# Side-chain variants of a minibinder against an HTH hxlR-type domain-containing protein

The target is an HTH hxlR-type domain-containing protein.

Target sequence: MSTEPIPISRLDGSHERTQRLLIEVADVLGHKWHPVILTQLLNGEPHTFSELGAAIDDVSNKMLSDSLSTLESEGLVDREVVSEKPVRVRYTLTRRGRELESVLDPMLRWGREHLAGDVVDRPREPAGPRLPGRPGGEEVADE

Starting binder sequence: RILAFLASPEGRYVFGVFLFAAVLKAEDPDDPAVQDFVKAVEEADSLEDMRKAFDTFLDNWEKDHGEDSSKDYKELMDDFLNN

This is the structural model for those sequences.
């Protein structure tokens, strides 16, 4: 299982190394939007700022910009200027950033298995007047 | 949606538990407290199960490594949740 490499020896004082690795990873992944951004970049394709903003509901441009800057400074995301006029930038995961897949995949799998798709929105009783599972007469729910 | 969950406080806790399990498994795979923790996380079906798994890990770690030996892990999780 690959994790983000760290500069300390991986053989020396395993408990101290574990704590330091946890500190480093928690500093990065503890920010609200960092795991979400990393998840979007895991497919290995470059993304523009606008594409990331469109893919992530409710992230503001400021939060996205700050998060990408932090991820770049931590060596997890590469920022590449791909044109000068207008300036266009693409974001991809570094090799170290990609190693975080081993942490993210089990959690995403768990979330898909235990949280999504468990909505039962059709009571067995009809409404009055009776309505079979039809909600209510309201529209389809949005995500 | 999985992304909205990941951004929620509940999702952050679950993510923190998976993060701890992954790092501990990679770095301390033979420690009995770590082995039990990884198993508990794999078997968890709810947020409550995840909370129990982490609390039990802290208790078991202290039994194996001495009083207050889990303090740094508890502080790291708390810091993770409060960012």

All structures and effects on binding described here are computed predictions, not measurements.

1. Three edits are made to the starting binder: Ala7Asp, Phe15Tyr and Phe80Asp. The predicted outcome for binding is a decline. Beforehand, Ala7 rests against target Lys32 and Trp33, Phe15 sits among target Leu29, Pro35, Val103, Leu104 and Met107, and Phe80 covers target Ala26, Leu29 and Gly30. The mutant cannot be placed reliably, so its contacts are unknown, but added polarity plausibly suits these largely nonpolar sites poorly. The starting binder remains the working design.

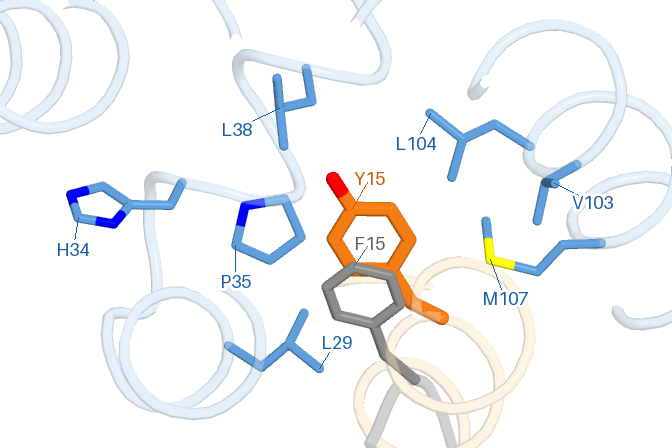
Phe15Tyr among target Leu29, Pro35, Val103, Leu104 and Met107, with the old side chain in gray, the new one in orange and target residues in blue. Here and below, any dashes link polar atoms that lie close in one sampled model; the text goes by what most predictions agree on, which may be fewer bonds.

2. The computed consequence of Arg1Lys, Phe15Ala and Asp45Asn is preserved binding. Ala15, in the binder's second helix, retains only target Met107 from the ring's former neighbours. Asn45 gives up a hydrogen bond to target His114, and Lys1 merely grazes the target. The contacts do not explain why losing so much packing is tolerated, and the edits are not retained.

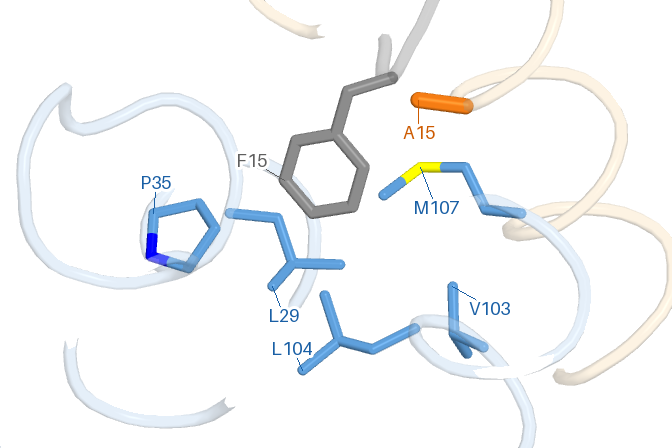
Phe15Ala with target Leu29, Pro35, Val103, Leu104 and Met107.

3. Carrying Asp45Lys and Asp72Leu, the binder is predicted to outperform the working design by a wide margin. Leu72, in the fifth helix, keeps the aspartate's contact with target Gln19 and adds target Leu11, a natural partner for a hydrophobic side chain. Loop residue 45 still lies against target His114, now hydrogen bonding through the backbone, and binder Asn83 gains a hydrogen bond to the backbone of target Asp27. The two edits cannot be credited separately, and both enter the working design.

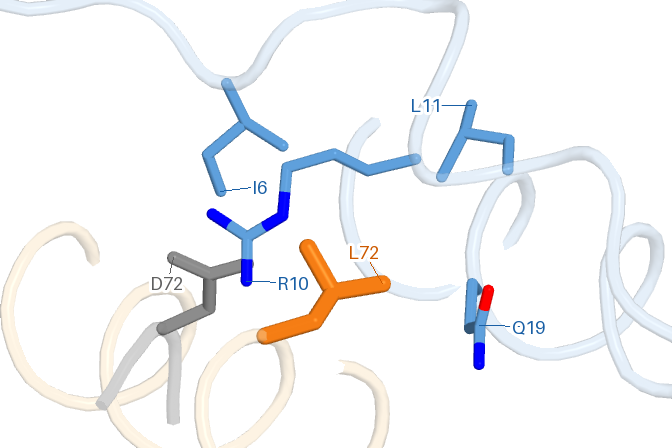
Asp72Leu beside target Ile6, Arg10, Leu11 and Gln19.

4. A single edit, Val23Ala, is made, and the expected outcome is a decline in binding. This second-helix position touches target Leu21 and Leu22 both before and after. With two fewer methyl groups, alanine probably fills the space against these leucines less completely. Nearby, binder Glu27 loses its contact with target Leu21. Valine is kept.

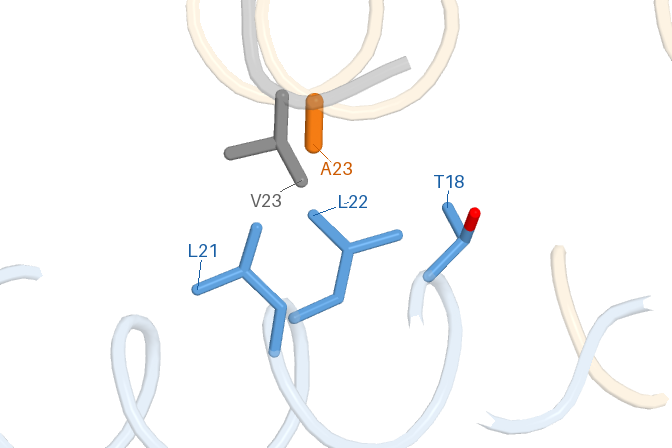
Val23Ala facing target Thr18, Leu21 and Leu22.

5. The modelled consequence of Arg1Ser with Phe18Tyr is essentially unchanged binding. Arg1 only brushes target Leu115 and Asp118, and serine has no stable partner. Tyr18 lies against target Pro106, Met107 and Trp110 just as phenylalanine does, consistent with their shared aromatic ring. The pair is not adopted.

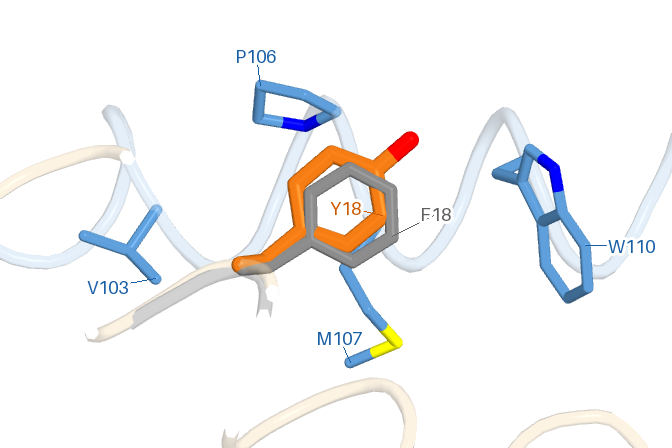
Phe18Tyr with target Val103, Pro106, Met107 and Trp110.

6. The mutant bearing Phe15Tyr and Leu19Ile underperforms the working design in predicted binding. Tyr15 keeps most of the ring's partners but loses target Val103, while Ile19 meets target Val25, Leu29 and Val103 as leucine does. The cost may come from a hydroxyl in a nonpolar pocket, from a β-branched residue within a helix, or from both. Neither edit is carried forward.

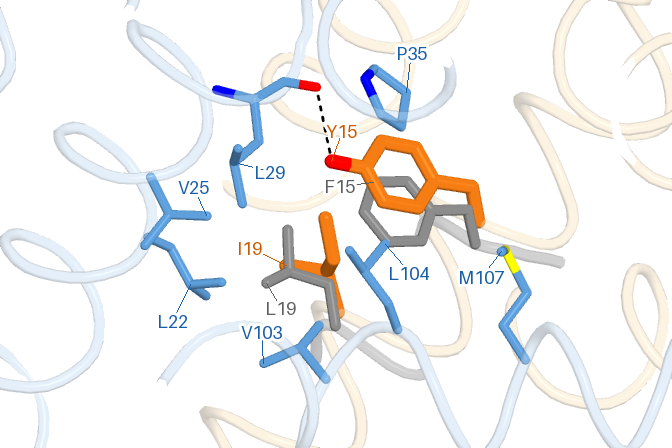
Phe15Tyr and Leu19Ile amid target Val25, Leu29, Pro35, Val103 and Met107.

7. The binder receives Arg1Glu, and the predicted outcome is no appreciable change in binding. Its first residue trades glancing contacts with target Leu115 and Asp118 for equally faint ones with target Val119 and Val120. Tolerance of a charge reversal suggests that this terminus forms no important ion pair. The working design stands.

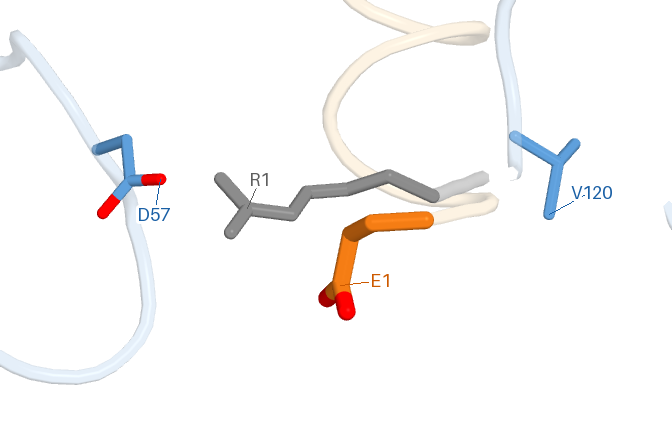
Arg1Glu with target Asp57 and Val120.

8. The expected consequence of Leu19Gln, Ala22Gly and Asp31Phe is greatly weakened binding. In the working design, Leu19 contacts target Val25, Leu29 and Val103, Ala22 also meets that Val103, and Asp31 skims target His15. No dependable model of the mutant complex emerges. A polar amide on a hydrophobic patch and a flexible glycine within the second helix are both plausible liabilities, and all three edits are set aside.

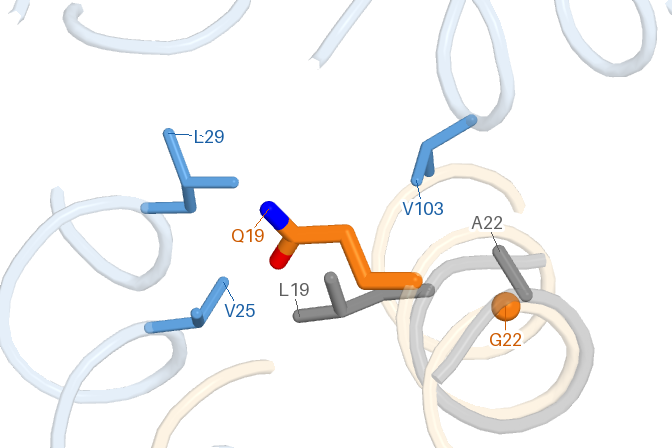
Leu19Gln and Ala22Gly, superimposed on the working design's pose, with target Val25, Leu29 and Val103.

9. With Leu19Ile and Ala44Asp, the binder is computed to bind less well than the working design. Ile19 again preserves leucine's partners. Loop residue Ala44 makes a backbone hydrogen bond with target Trp110; in the mutant that role passes to binder Lys45, and Asp44 lies near target Glu113. Repulsion between the carboxylates is a reasonable explanation, though isoleucine may also contribute. Both edits are dropped.

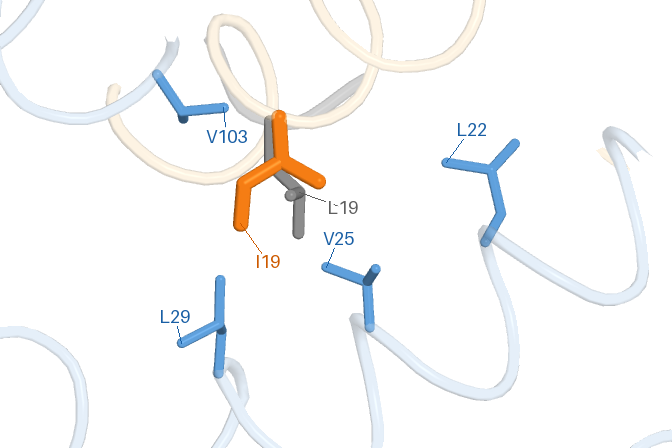
Leu19Ile against target Leu22, Val25, Leu29 and Val103.

10. Leu19Phe and Glu75Tyr are introduced, and the modelled outcome is a decline in binding. The larger Phe19 reaches target Leu22 and Ala26 but leaves target Val103. In the fifth helix, Tyr75 exchanges a salt bridge with target Arg10 for contact with target Ile6 and a hydrogen bond to the backbone of target Glu4. The new interactions apparently do not repay those given up, and the working design is unchanged.

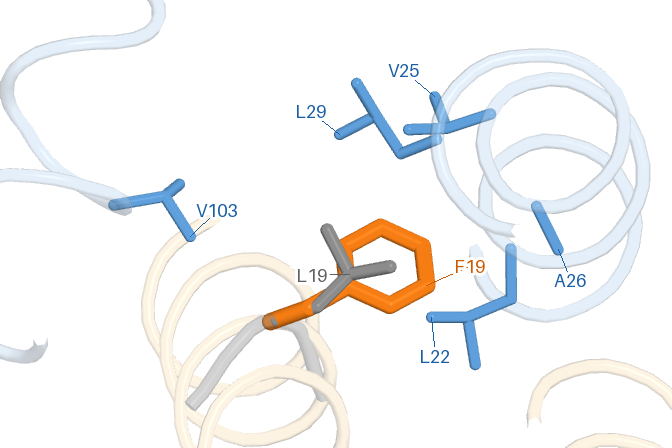
Leu19Phe with target Leu22, Val25, Ala26, Leu29 and Val103.

11. The predicted consequence of Arg12Trp and Phe18Arg is much weaker binding. Trp12 leans on target Gly30 and His31 but lacks arginine's hydrogen bond to the Gly30 backbone. Arg18 stays against target Pro106 and Met107 while losing target Trp110. Replacing an aromatic ring with a charge on this nonpolar surface is probably costly, although its share cannot be isolated. Neither edit is kept.

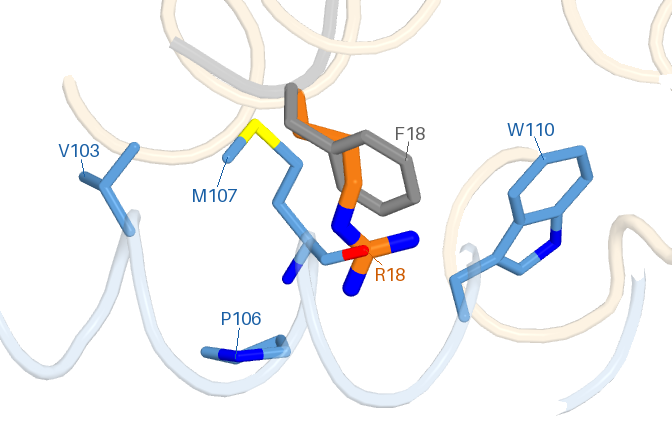
Phe18Arg beside target Val103, Pro106, Met107 and Trp110.

12. The binder carrying Ser70Ala matches the working design in computed binding. Neither serine nor alanine at this fifth-helix position makes a lasting contact with the target, so removing the hydroxyl presumably matters little. Serine stays.

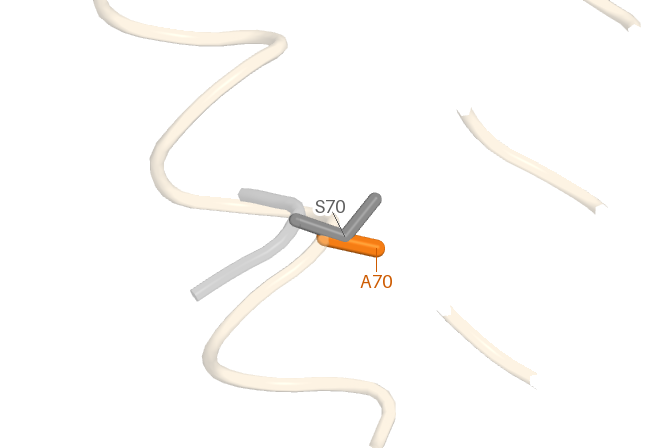
Ser70Ala, with no target residue near enough to be drawn.

13. Arg1Ser is made alone, and the predicted outcome is improved binding. Serine abandons arginine's faint contacts with target Leu115 and Asp118 and forms no stable ones. Elsewhere, binder Leu6 and Arg12 pick up target Pro35 and Lys32, respectively, while binder Phe15 loses target Val103 and binder Asn83 loses its hydrogen bond. These shifts do not clearly explain the gain. Ser1 joins the working design, and comparison with mutant 5 suggests that Phe18Tyr offsets its benefit there.

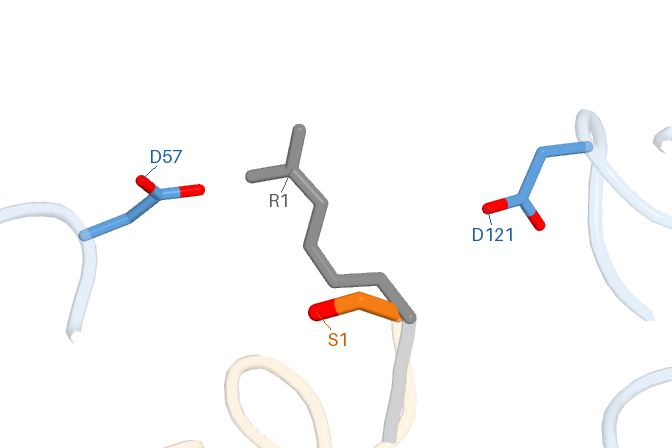
Arg1Ser with target Asp57 and Asp121.

14. The computed consequence of Phe20Ile and Ser69Leu is weakened binding. Phe20 rests on target Leu22, which the smaller isoleucine scarcely reaches. Ser69 hydrogen bonds to target Asp12, whereas leucine has no side-chain donor and only skirts target Asp12 and Gln19. Either loss could account for the result, and both original residues are retained.

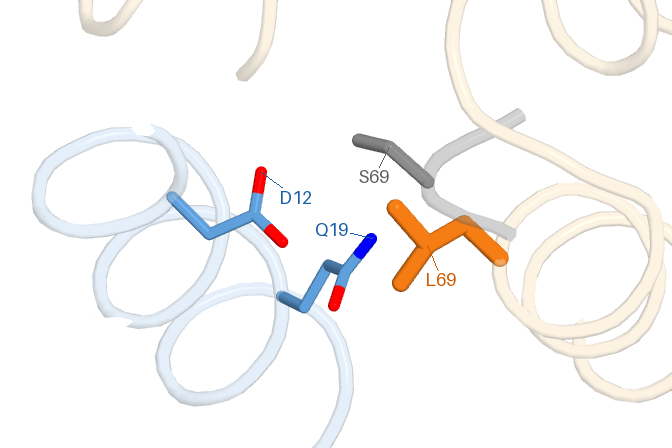
Ser69Leu near target Asp12 and Gln19.

15. Bearing Asn83Ala, the binder is expected to bind about as well as the working design. Its last residue touches target Gly30 with either side chain, which suggests that the amide is dispensable. Binder Phe15 regains target Val103 without evident benefit, and the edit is not taken up.

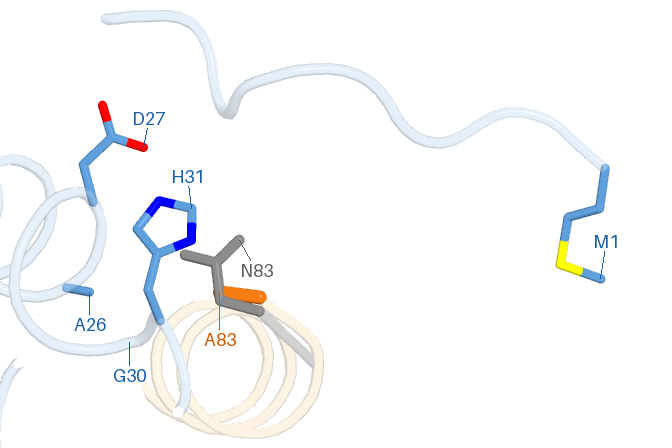
Asn83Ala with target Ala26, Asp27, Gly30 and His31.

16. The edit His65Thr is made, and the modelled outcome is a decline in binding. Both residues, in the fourth helix, make only marginal contact with target His15, so the contacts offer no clear explanation. Threonine's modest tendency to form helices is one possibility. Histidine remains.

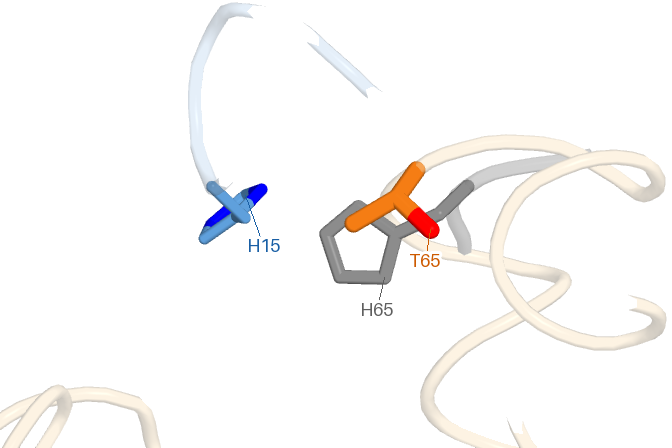
His65Thr beside target His15.

17. The predicted consequence of Ala7Glu, Glu27Asp and Lys45Met is strengthened binding. In the first helix, Glu7 replaces alanine's contact with target Trp33 by a salt bridge to target Lys32. The shorter binder Asp27 preserves the salt bridge with target Arg17 and adds hydrogen bonds to the backbone and side chain of target Thr18. Met45 lies on target His114, as lysine does, and recovers a backbone hydrogen bond with it. The added polar interactions plausibly underlie the gain, and all three edits pass together into the working design.

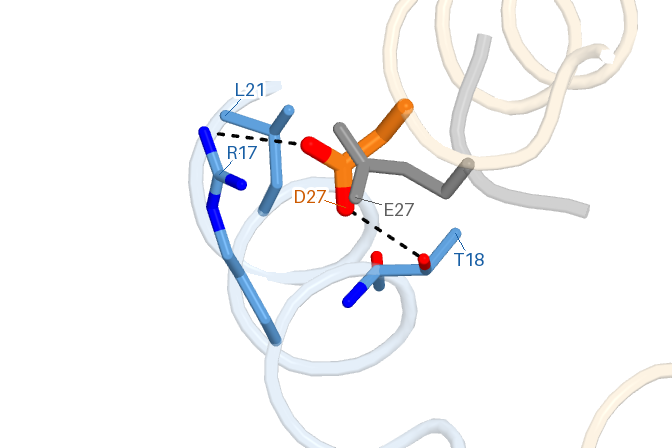
Glu27Asp facing target Arg17, Thr18 and Leu21.

18. The mutant carrying Leu3Phe and Met50Ser falls far below the working design in predicted binding. Phe3 keeps target Val36 but exchanges target Lys32 and Trp33 for Thr39 and Gln40, and the salt bridge from binder Glu7 disappears. In the fourth helix, the short, polar Ser50 loses methionine's contact with target Trp110. Extra bulk at one site and lost packing at the other may both contribute, and the edits are discarded.

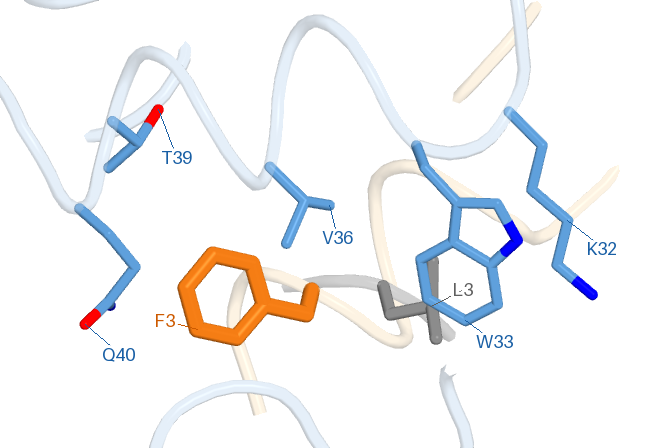
Leu3Phe among target Lys32, Trp33, Val36, Thr39 and Gln40.

The best design overall is mutant 17, which is predicted to bind far better than the starting binder and has a confidently modelled interface. It differs from the start by Arg1Ser, Ala7Glu, Glu27Asp, Asp45Met and Asp72Leu.

Final binder sequence: SILAFLESPEGRYVFGVFLFAAVLKADDPDDPAVQDFVKAVEEAMSLEDMRKAFDTFLDNWEKDHGEDSSKLYKELMDDFLNN

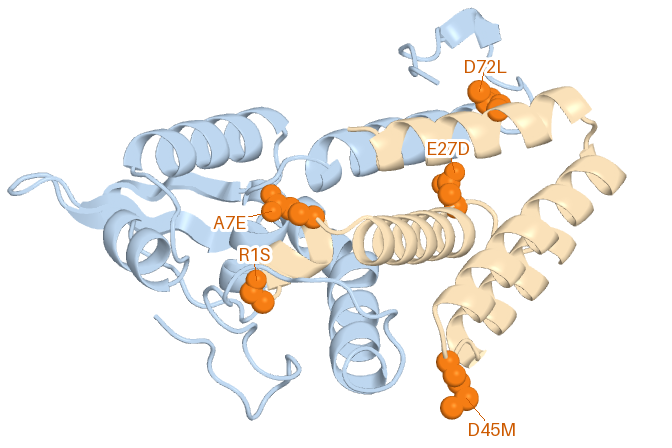
The whole final complex, with the target in pale blue, the binder in pale orange and the side chains that differ from the start as orange spheres.

Against this target, the predictions favor a hydrophobic face on the binder's second helix: phenylalanine at 18 against target Pro106, Met107 and Trp110, leucine at 19 against target Val25 and Leu29, and Phe20 and Val23 around target Leu22. Binder Phe15 fills a neighbouring pocket, although alanine is tolerated there in one combination. The favored designs extend this packing with Leu3 near target Trp33, Met50 on target Trp110 and Leu72 on target Leu11, and place a long side chain at 45 against target His114.

Around this core, the predictions favor matched polar partners: acidic binder residues at 7, 27 and 75 opposite target Lys32, Arg17 and Arg10, respectively, and donors at 12 and 69 for target Gly30 and Asp12. At 7 the support is for glutamate only, since aspartate appears in a poorer mutant. Binder Ser1 and His65 are preferred for less evident reasons. The models argue against polar or charged residues at 18, 19, 50 and 80, isoleucine at 19, extra bulk at 3 or 19, smaller residues at 20 or 23, and an acid at 44 near target Glu113. Of these preferences, only those at 1, 23 and 65 rest on single edits; the others are inferred from edits made in combination.